# Antibody variants against a RelE/ParE family toxin

The target was a type II toxin-antitoxin system RelE/ParE family toxin from Pseudomonadota.

Target (residues unprefixed): MASPITVHLAEAAWNDLEDLVNFLLTQGDATAPALVDFPFDGLHVLTHQPGIGRPVDQGLRELVLHRGKSGYIVKYRYLPERAAVRVLRIRHQRQAGYTEREI

Starting Fv (heavy chain H:, light chain L:, each numbered sequentially): VH: QVQLVQSGAEVKKPGASVKVSCKASGYTIRYFHIHWVRQAPGQGLEWMGYILLHNGLTKYNEKFKGKATMTSDTSASTAYMELSSLRSDDTAVYYCARESRTDSSTFDYWGQGTTVTVSS VL: DIVMTQSPSTLSASVGDRVTITCKASQSISKYLAWYQQKPGKAPKLLISDASTLQSGVPSRFSGSGSGTEFTLTISSLQPDDFATYFCQQGLTAELTFGQGTKLEIK

Co-folded model of the target and the binder:
């Protein structure tokens, strides 16, 4: 079996996940911490199909993950020379904007 | 309050196996890569591989394929590393460490280490 | 694998000295270099990430510099607590590698 592509989250992507959980907790959603499981499960495909996301800018790709009415947009960069994917942002499709962070 | 607590020291004979545990605290900890690093007596550090606690995904240093088997128990937030067919040169301190949130793969939290001694 | 070579292997110095430790990579690793301090019987402690970013709680007498293939760790005024072994580590590739270590001893 080939070694998996390493999926590494940038600090902005970690912050996005924390913001999502905190936002849902303020909405009274007691299941909010478990909701992170879904986008994390969706990242697994990148370990063997790093090119699955659609190209959006030079070197950037987006992976759209759907769960019923909800969805997440994962912005990432595939780094073939490093056998790695760098996840830059994870946002909920219905979440009001997020602050652009320098990468 | 990230904390990695490892199982205690082990003394083994050649040919035996050993399973070291690393219990991680914190909800988000299971989404980080937990790495294993060994240090033979008087020697430097060697990266062995990582495991993602969330789904058990592993990546091994080729040097340790067949020697080390990394597993996890997600509900217990615990990573395990089993070393098989122990030899005297497997004597080392084995650390687990959390990959940091920086742009590079660095280790900001370390377990206390587990000493494995293999002697006849 | 990317080979990380430290120099010197052992360094003897006195309290108050300025010391430098060098780490060379076998190929460019950009800024993806970390420095660790390790005392006997203890786990390594992260001092510097990304070649020059000082970790929280690390004294300002520690500094890192370099990019590409050559990196340095500097302690501007050595303190008794600084006698330890220091390791560099490249974090560019998933196959992580460490330098062989530099033991900093009291003169």
């Amino acid at each position: 079996m080939a070694s998996p592509i390493t999926v590494h989250l940038a600090e902005a992507a970690w912050n996005d996940l924390e913001d999502l959980v905190n936002f849902l907790l303020t909405q009274g959603d007691a299941t909010a911490p478990a909701l992170v499981d879904f986008p994390f499960d969706g990242l697994h495909v990148l370990t063997h199909q790093p090119g699955i996301g659609r190209p959006v800018d030079q070197g950037l790709r987006e992976l759209v993950l759907h769960r019923g009415k909800s969805g997440y947009i994962v912005k990432y960069r595939y780094l073939p020379e490093r056998a790695a994917v760098r996840v830059l942002r994870i946002r909920h499709q219905r979440q009001a904007g997020y602050t652009e962070r320098e990468i | 309050q990230v904390q990695l607590v490892q199982s205690g020291a082990e003394v083994k004979k050649p040919g035996a196996s050993v399973k070291v545990s690393c219990k991680a605290s914190g909800y988000t900890i299971r989404y980080f890569h937990i790495h294993w690093v060994r240090q033979a007596p008087g020697q430097g550090l060697e990266w062995m591989g990582y495991i993602l606690l969330h789904n058990g995904l592993t990546k091994y240093n080729e040097k340790f394929k067949g020697k080390a088997t990394m597993t996890s128990d997600t509900s217990a937030s615990t990573a395990y590393m089993e070393l098989s067919s122990l030899r005297s040169d497997d004597t080392a301190v084995y650390y687990c460490a959390r990959e940091s949130r920086t742009d590079s793969s660095t280790f900001d939290y370390w377990g206390q280490g587990t000493t494995v001694t293999v002697s006849s | 694998d990317i080979v990380m070579t430290q120099s010197p292997s052992t360094l003897s110095a006195s309290v108050g000295d300025r010391v430098t430790i060098t780490c060379k990579a076998s190929q460019s690793i950009s800024k993806y270099l970390a420095w660790y301090q390790q005392k006997p019987g203890k786990a390594p402690k992260l001092l510097i990430s990304d070649a020059s970013t000082l970790q929280s709680g690390v004294p300002s007498r520690f500094s890192g510099s370099g990019s590409g293939t050559e990196f340095t760790l500097t302690i501007s005024s050595l303190q008794p607590d600084d006698f330890a072994t220091y390791f560099c580590q490249q974090g560019l590739t998933a196959e992580l590698t460490f330098g062989q270590g530099t033991k900093l001893e009291i003169k």

All structures and effects on binding described here were predicted by computer, not measured at the bench.

## 1. H:E99→Y

With H:E99→Y in CDR-H3, the antibody was predicted to bind far worse than the starting design, which remained the current lead. The glutamate had only grazed H8, yet the variant could not be placed reliably. There may have been no room for a ring.

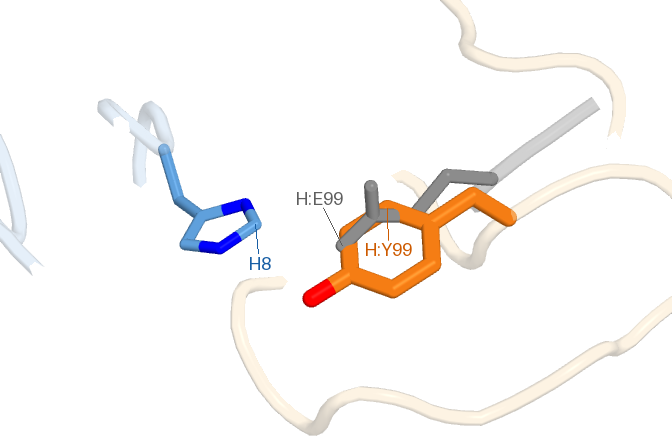
H:E99→Y beside H8, with the old side chain gray, the new one orange and the target blue. Here and below, any dashes link polar atoms that lie close in one sampled model; the text goes by what most predictions agree on, which may be fewer bonds.

## 2. H:Y31→L

The modelled effect of H:Y31→L on binding was strongly negative. This CDR-H1 tyrosine had rested against W14, V36 and F40 while hydrogen-bonding to D37. Leucine gave no trustworthy complex, suggesting that hydrophobicity alone could not satisfy this partly aromatic patch.

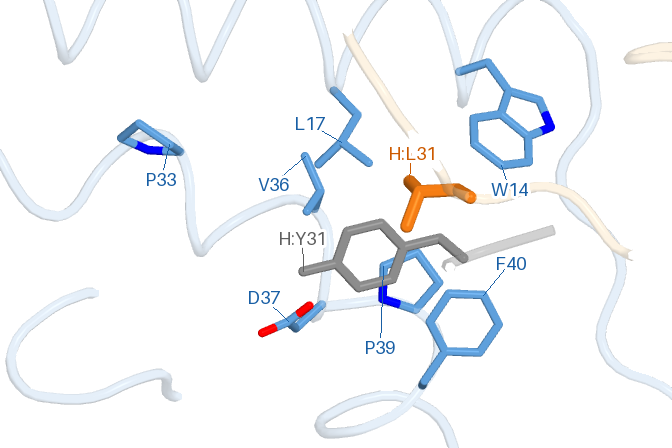
H:Y31→L among W14, V36, D37 and F40.

## 3. H:Y27→F

With H:Y27→F, predicted engagement weakened. Neither ring made a lasting target contact from this CDR-H1 position. Elsewhere, H:K59 lost its hydrogen bond to the P4 backbone, but the contacts did not show why removing the hydroxyl should matter.

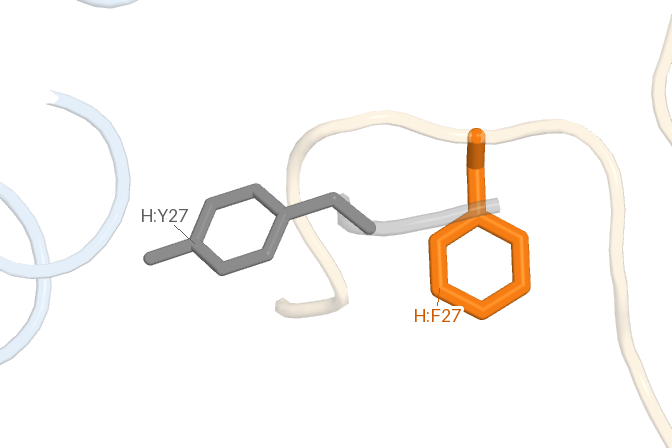
H:Y27→F, with the old binder superposed on the new pose and no target residue near enough to draw.

## 4. H:D103→Q

Carrying H:D103→Q, the antibody was expected to bind much more poorly. The CDR-H3 aspartate had formed a salt bridge with R86, and glutamine left the docking uncertain. The edit both removed a charge and lengthened the side chain, so either could have contributed.

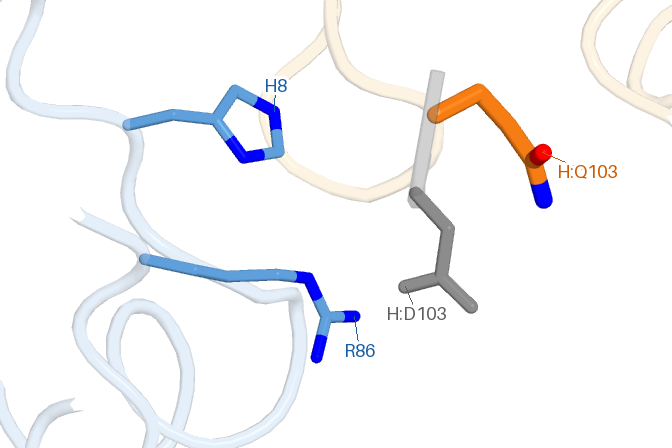
H:D103→Q near H8 and R86, with the variant superposed on the earlier design's pose.

## 5. H:T28→L

H:T28→L had a positive effect on computed binding and was carried forward in the current lead. Threonine had made no consistent contact, whereas leucine reached from CDR-H1 to brush L17, E18 and V21, plausibly adding a little nonpolar cover to that helix. Meanwhile, H:L52 settled against F40 and H:L57 left T47.

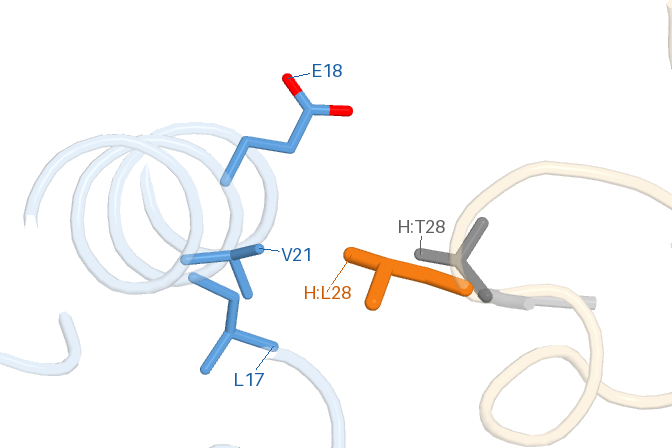
H:T28→L alongside L17, E18 and V21.

## 6. H:R30→I

Predicted engagement fell sharply with H:R30→I. The CDR-H1 arginine had paired with D37, and isoleucine yielded no dependable binding mode. It could not replace the salt bridge, and its β-branched shape may also have suited the loop poorly.

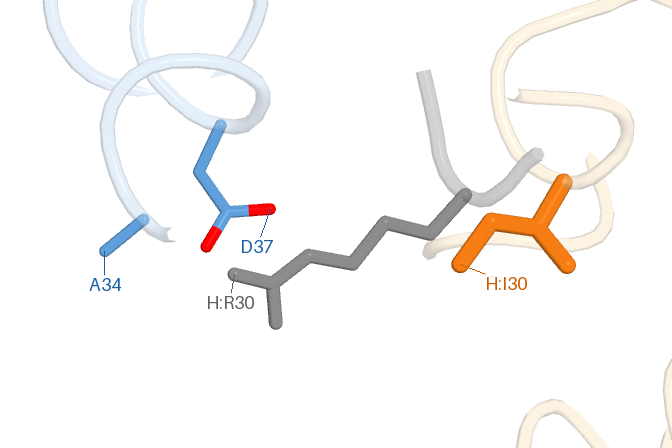
H:R30→I near A34 and D37.

## 7. H:Y31→F

With H:Y31→F in place, modelled binding was worse than for the current lead. Phenylalanine still lay against W14, V36 and F40, and touched D37, but lacked the hydroxyl to hydrogen-bond to it. H:T102 gained contact with E11 and H:S104 with H8, while H:Y27 lost its packing against E18 and the H:D103 salt bridge to R86 broke. The cost may therefore have been spread across the interface.

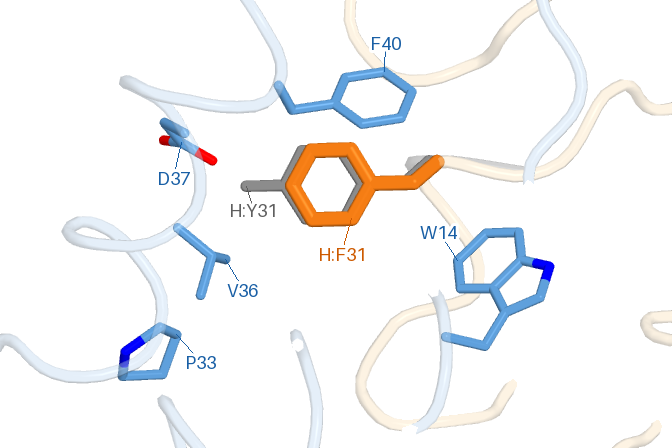
H:Y31→F among W14, V36, D37 and F40.

## 8. L:Y32→A

The predicted effect of L:Y32→A was severely negative. The CDR-L1 tyrosine had only skimmed R82, and alanine made no stable contact. So light a touch hardly explained the loss, though the ring might also have supported neighbouring antibody loops.

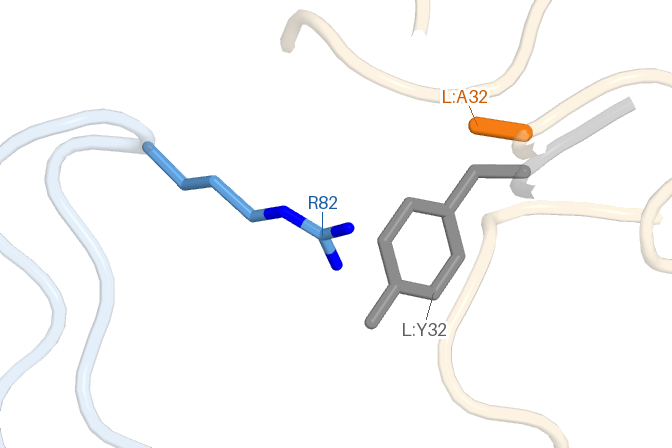
L:Y32→A beside R82.

## 9. H:S105→N

Computed engagement strengthened with H:S105→N, and this variant became the current lead. Serine had no regular partner on the target, but the longer amide hydrogen-bonded to H8 on a target strand. Elsewhere in CDR-H3, H:R101 gained a salt bridge to E11, and H:D103 gained packing against H8 and a backbone hydrogen bond to R82, although H:L92's light-chain namesake is the one that lost packing: L:L92 no longer leaned on R82. The asparagine probably helped seat the whole loop.

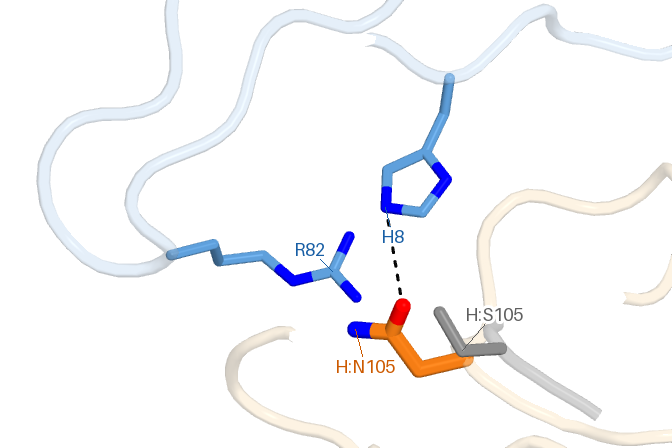
H:S105→N near H8 and R82.

## 10. H:Y31→N

With H:Y31→N, the antibody was predicted to bind far worse. In the current lead, tyrosine hydrogen-bonded to both the side chain and backbone of D37 while covering W14, V36 and F40. Asparagine produced no credible pose, presumably because a small polar group could not fill the ring's place.

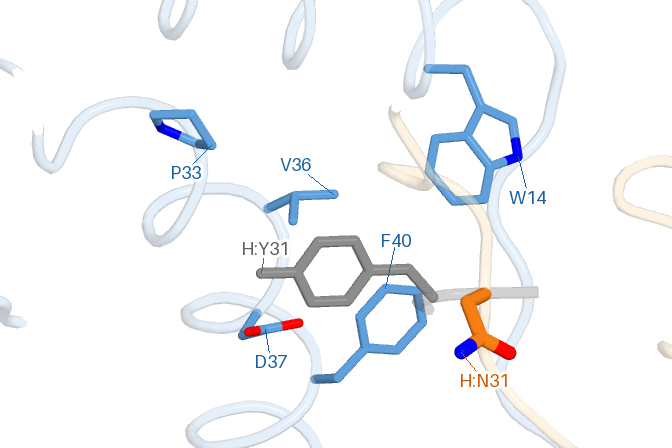
H:Y31→N among W14, V36, D37 and F40.

## 11. H:S104→R

H:S104→R had a large negative effect on modelled binding. This CDR-H3 serine had sat just within reach of R82, and the variant's position on the target was unresolved. A bulky cation beside a target arginine may have brought both crowding and repulsion.

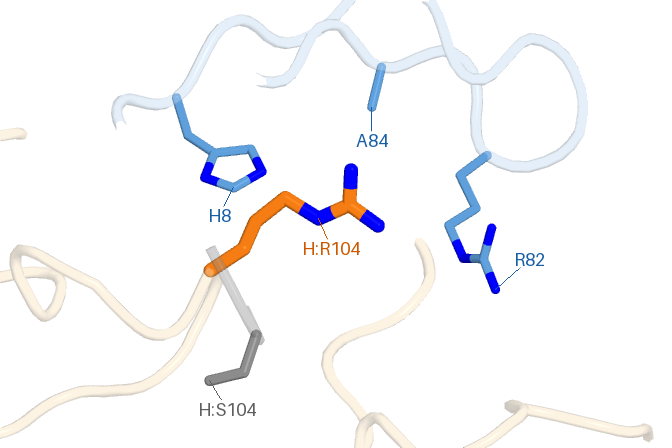
H:S104→R near H8, R82 and A84.

## 12. H:D103→S

Predicted engagement held roughly steady with H:D103→S, which was not retained. Serine gave up the aspartate's contacts with H8, R82 and R86, and H:N105 lost its bond to H8. In apparent compensation, H:S104 packed against H8 and hydrogen-bonded to R82, while H:T102 met E11. The R86 salt bridge thus looked dispensable here. Glutamine's earlier penalty may have reflected its length, or the different design it was tested in.

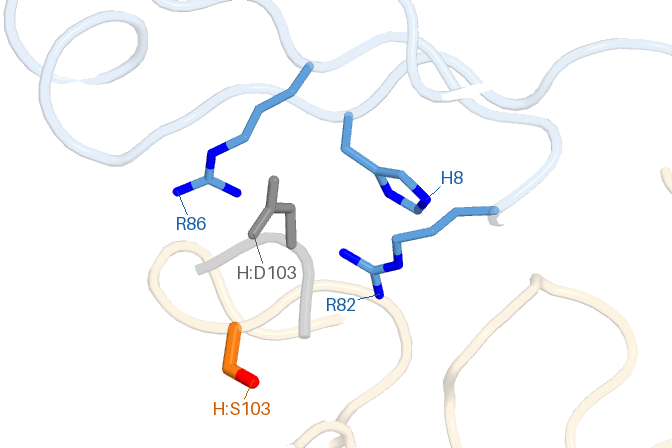
H:D103→S with H8, R82 and R86.

## 13. H:R30→M

With H:R30→M, the antibody was expected to bind less well. Methionine found no lasting contact to replace the D37 salt bridge, and H:Y31 lost its bond to the D37 backbone. Taken with isoleucine, this suggested that the position needed positive charge, not merely a long side chain.

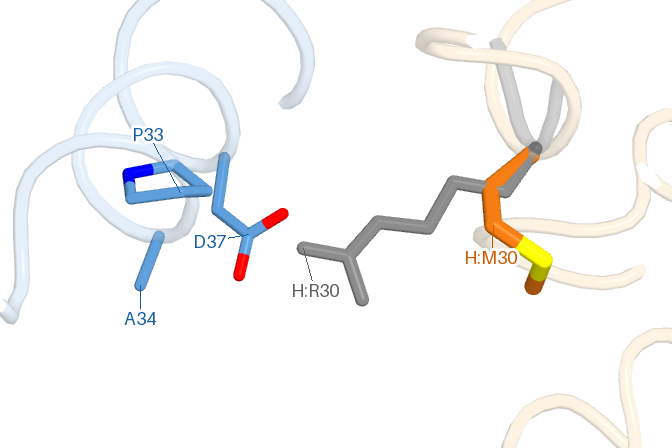
H:R30→M near P33, A34 and D37.

## 14. L:L92→Y

The computed effect of L:L92→Y was essentially neutral, so the current lead kept leucine. Both residues bonded to R82 through the CDR-L3 backbone, an interaction needing no particular side chain. Tyrosine added packing against R82, and L:Y32 gained a hydrogen bond to it, without evident benefit.

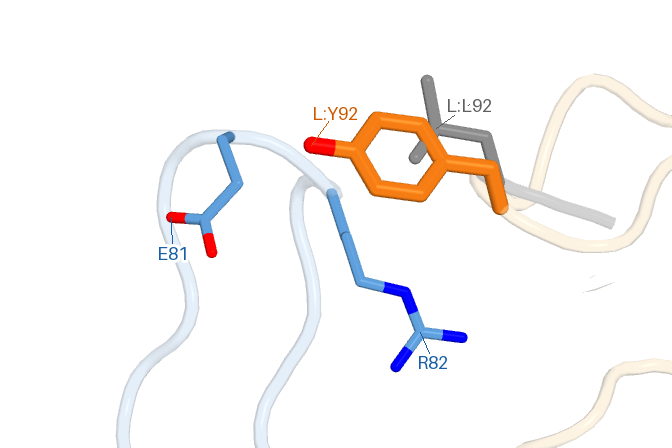
L:L92→Y beside E81 and R82.

## 15. H:Y31→F

When H:Y31→F was made in the current lead, now carrying H:N105, predicted engagement stayed about level, and tyrosine was kept. The ring preserved its packing but lost the hydrogen bonds to D37, and H:D103 lost interactions with H8, R82 and R86. H:T102 again met E11 and H:S104 met H8, and this time H:R30 bonded to the P33 backbone. The hydroxyl's value apparently depended on the surrounding design.

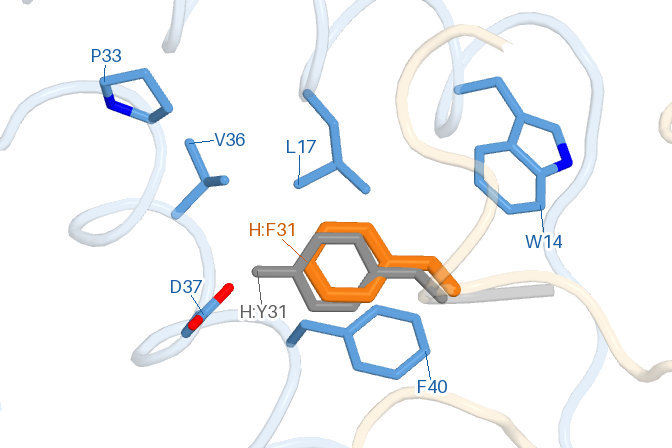
H:Y31→F with W14, P33, V36, D37 and F40.

## 16. H:N105→P

With H:N105→P, modelled binding was worse. Proline could not reproduce the amide's hydrogen bond to H8 and merely brushed R82. The neighbouring contacts that had arrived with asparagine also disappeared. Backbone bonds from H:T102 and H:D103 to H8, and renewed L:L92 packing against R82, evidently did not make up the difference.

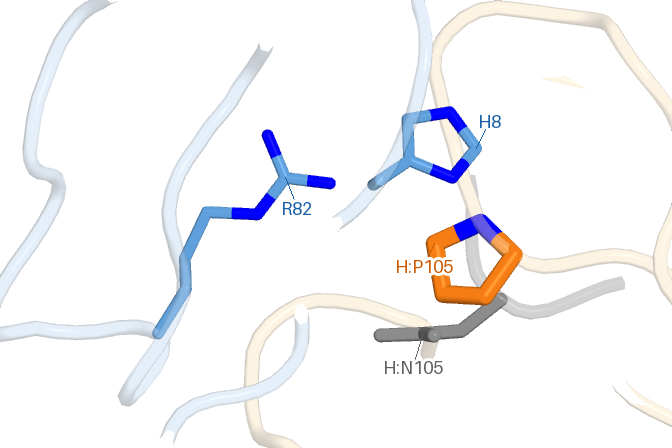
H:N105→P near H8 and R82.

## 17. H:H54→F

H:H54→F had little effect on predicted binding and was not adopted. Both rings lay against D37, F40 and D41 from CDR-H2, but only histidine hydrogen-bonded to D41. Packing seemed to matter more here than that bond.

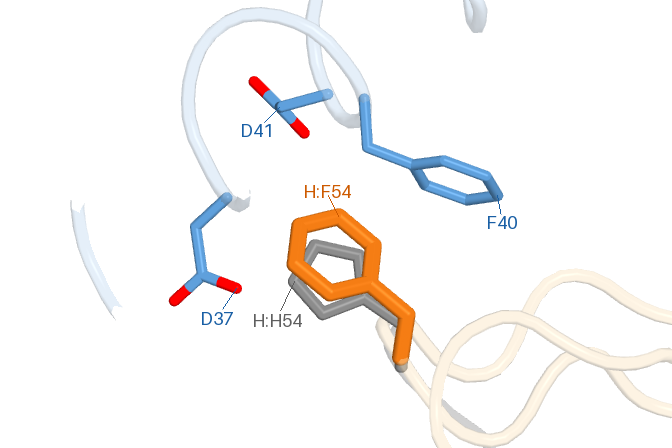
H:H54→F against D37, F40 and D41.

## The final design

The best design combined H:T28→L with H:S105→N and was predicted to bind far better than the start, with a confidently modelled interface.

Final Fv: VH: QVQLVQSGAEVKKPGASVKVSCKASGYLIRYFHIHWVRQAPGQGLEWMGYILLHNGLTKYNEKFKGKATMTSDTSASTAYMELSSLRSDDTAVYYCARESRTDSNTFDYWGQGTTVTVSS VL: DIVMTQSPSTLSASVGDRVTITCKASQSISKYLAWYQQKPGKAPKLLISDASTLQSGVPSRFSGSGSGTEFTLTISSLQPDDFATYFCQQGLTAELTFGQGTKLEIK

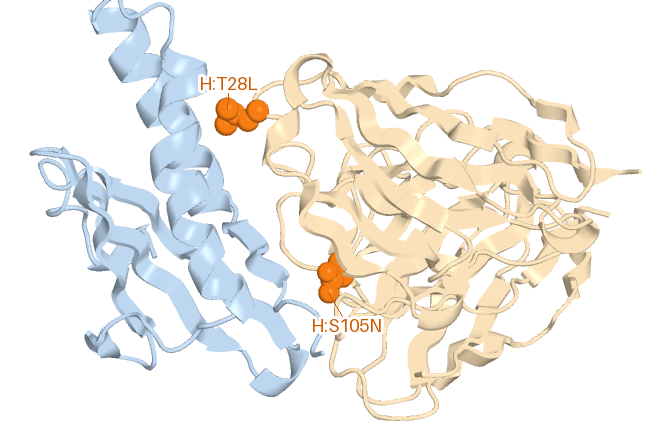
The final complex, with the target pale blue, the binder pale orange and the side chains from H:T28→L and H:S105→N as orange spheres.

## What this target wants

On the target's helices, the predictions favored an aromatic ring at H:31 over W14, V36 and F40, with tyrosine the safer choice, and arginine at H:30 opposite D37. They preferred leucine to threonine at H:28 and tyrosine to phenylalanine at H:27. H:R101, which paired with E11 and E18, was never varied.

Around H8 and R82, they favored asparagine at H:105 for its hydrogen bond, glutamate at H:99, short polar side chains at H:103 and H:104, and tyrosine at L:32. H:54 accepted either ring tested, and L:92 either leucine or tyrosine.

The models argued against nonaromatic residues at H:31, hydrophobic ones at H:30, added bulk at H:99, H:103 or H:104, proline at H:105 and truncation at L:32. Several of the largest predicted losses came at residues that scarcely touched the target, so a light contact was no sign that a position was free to change.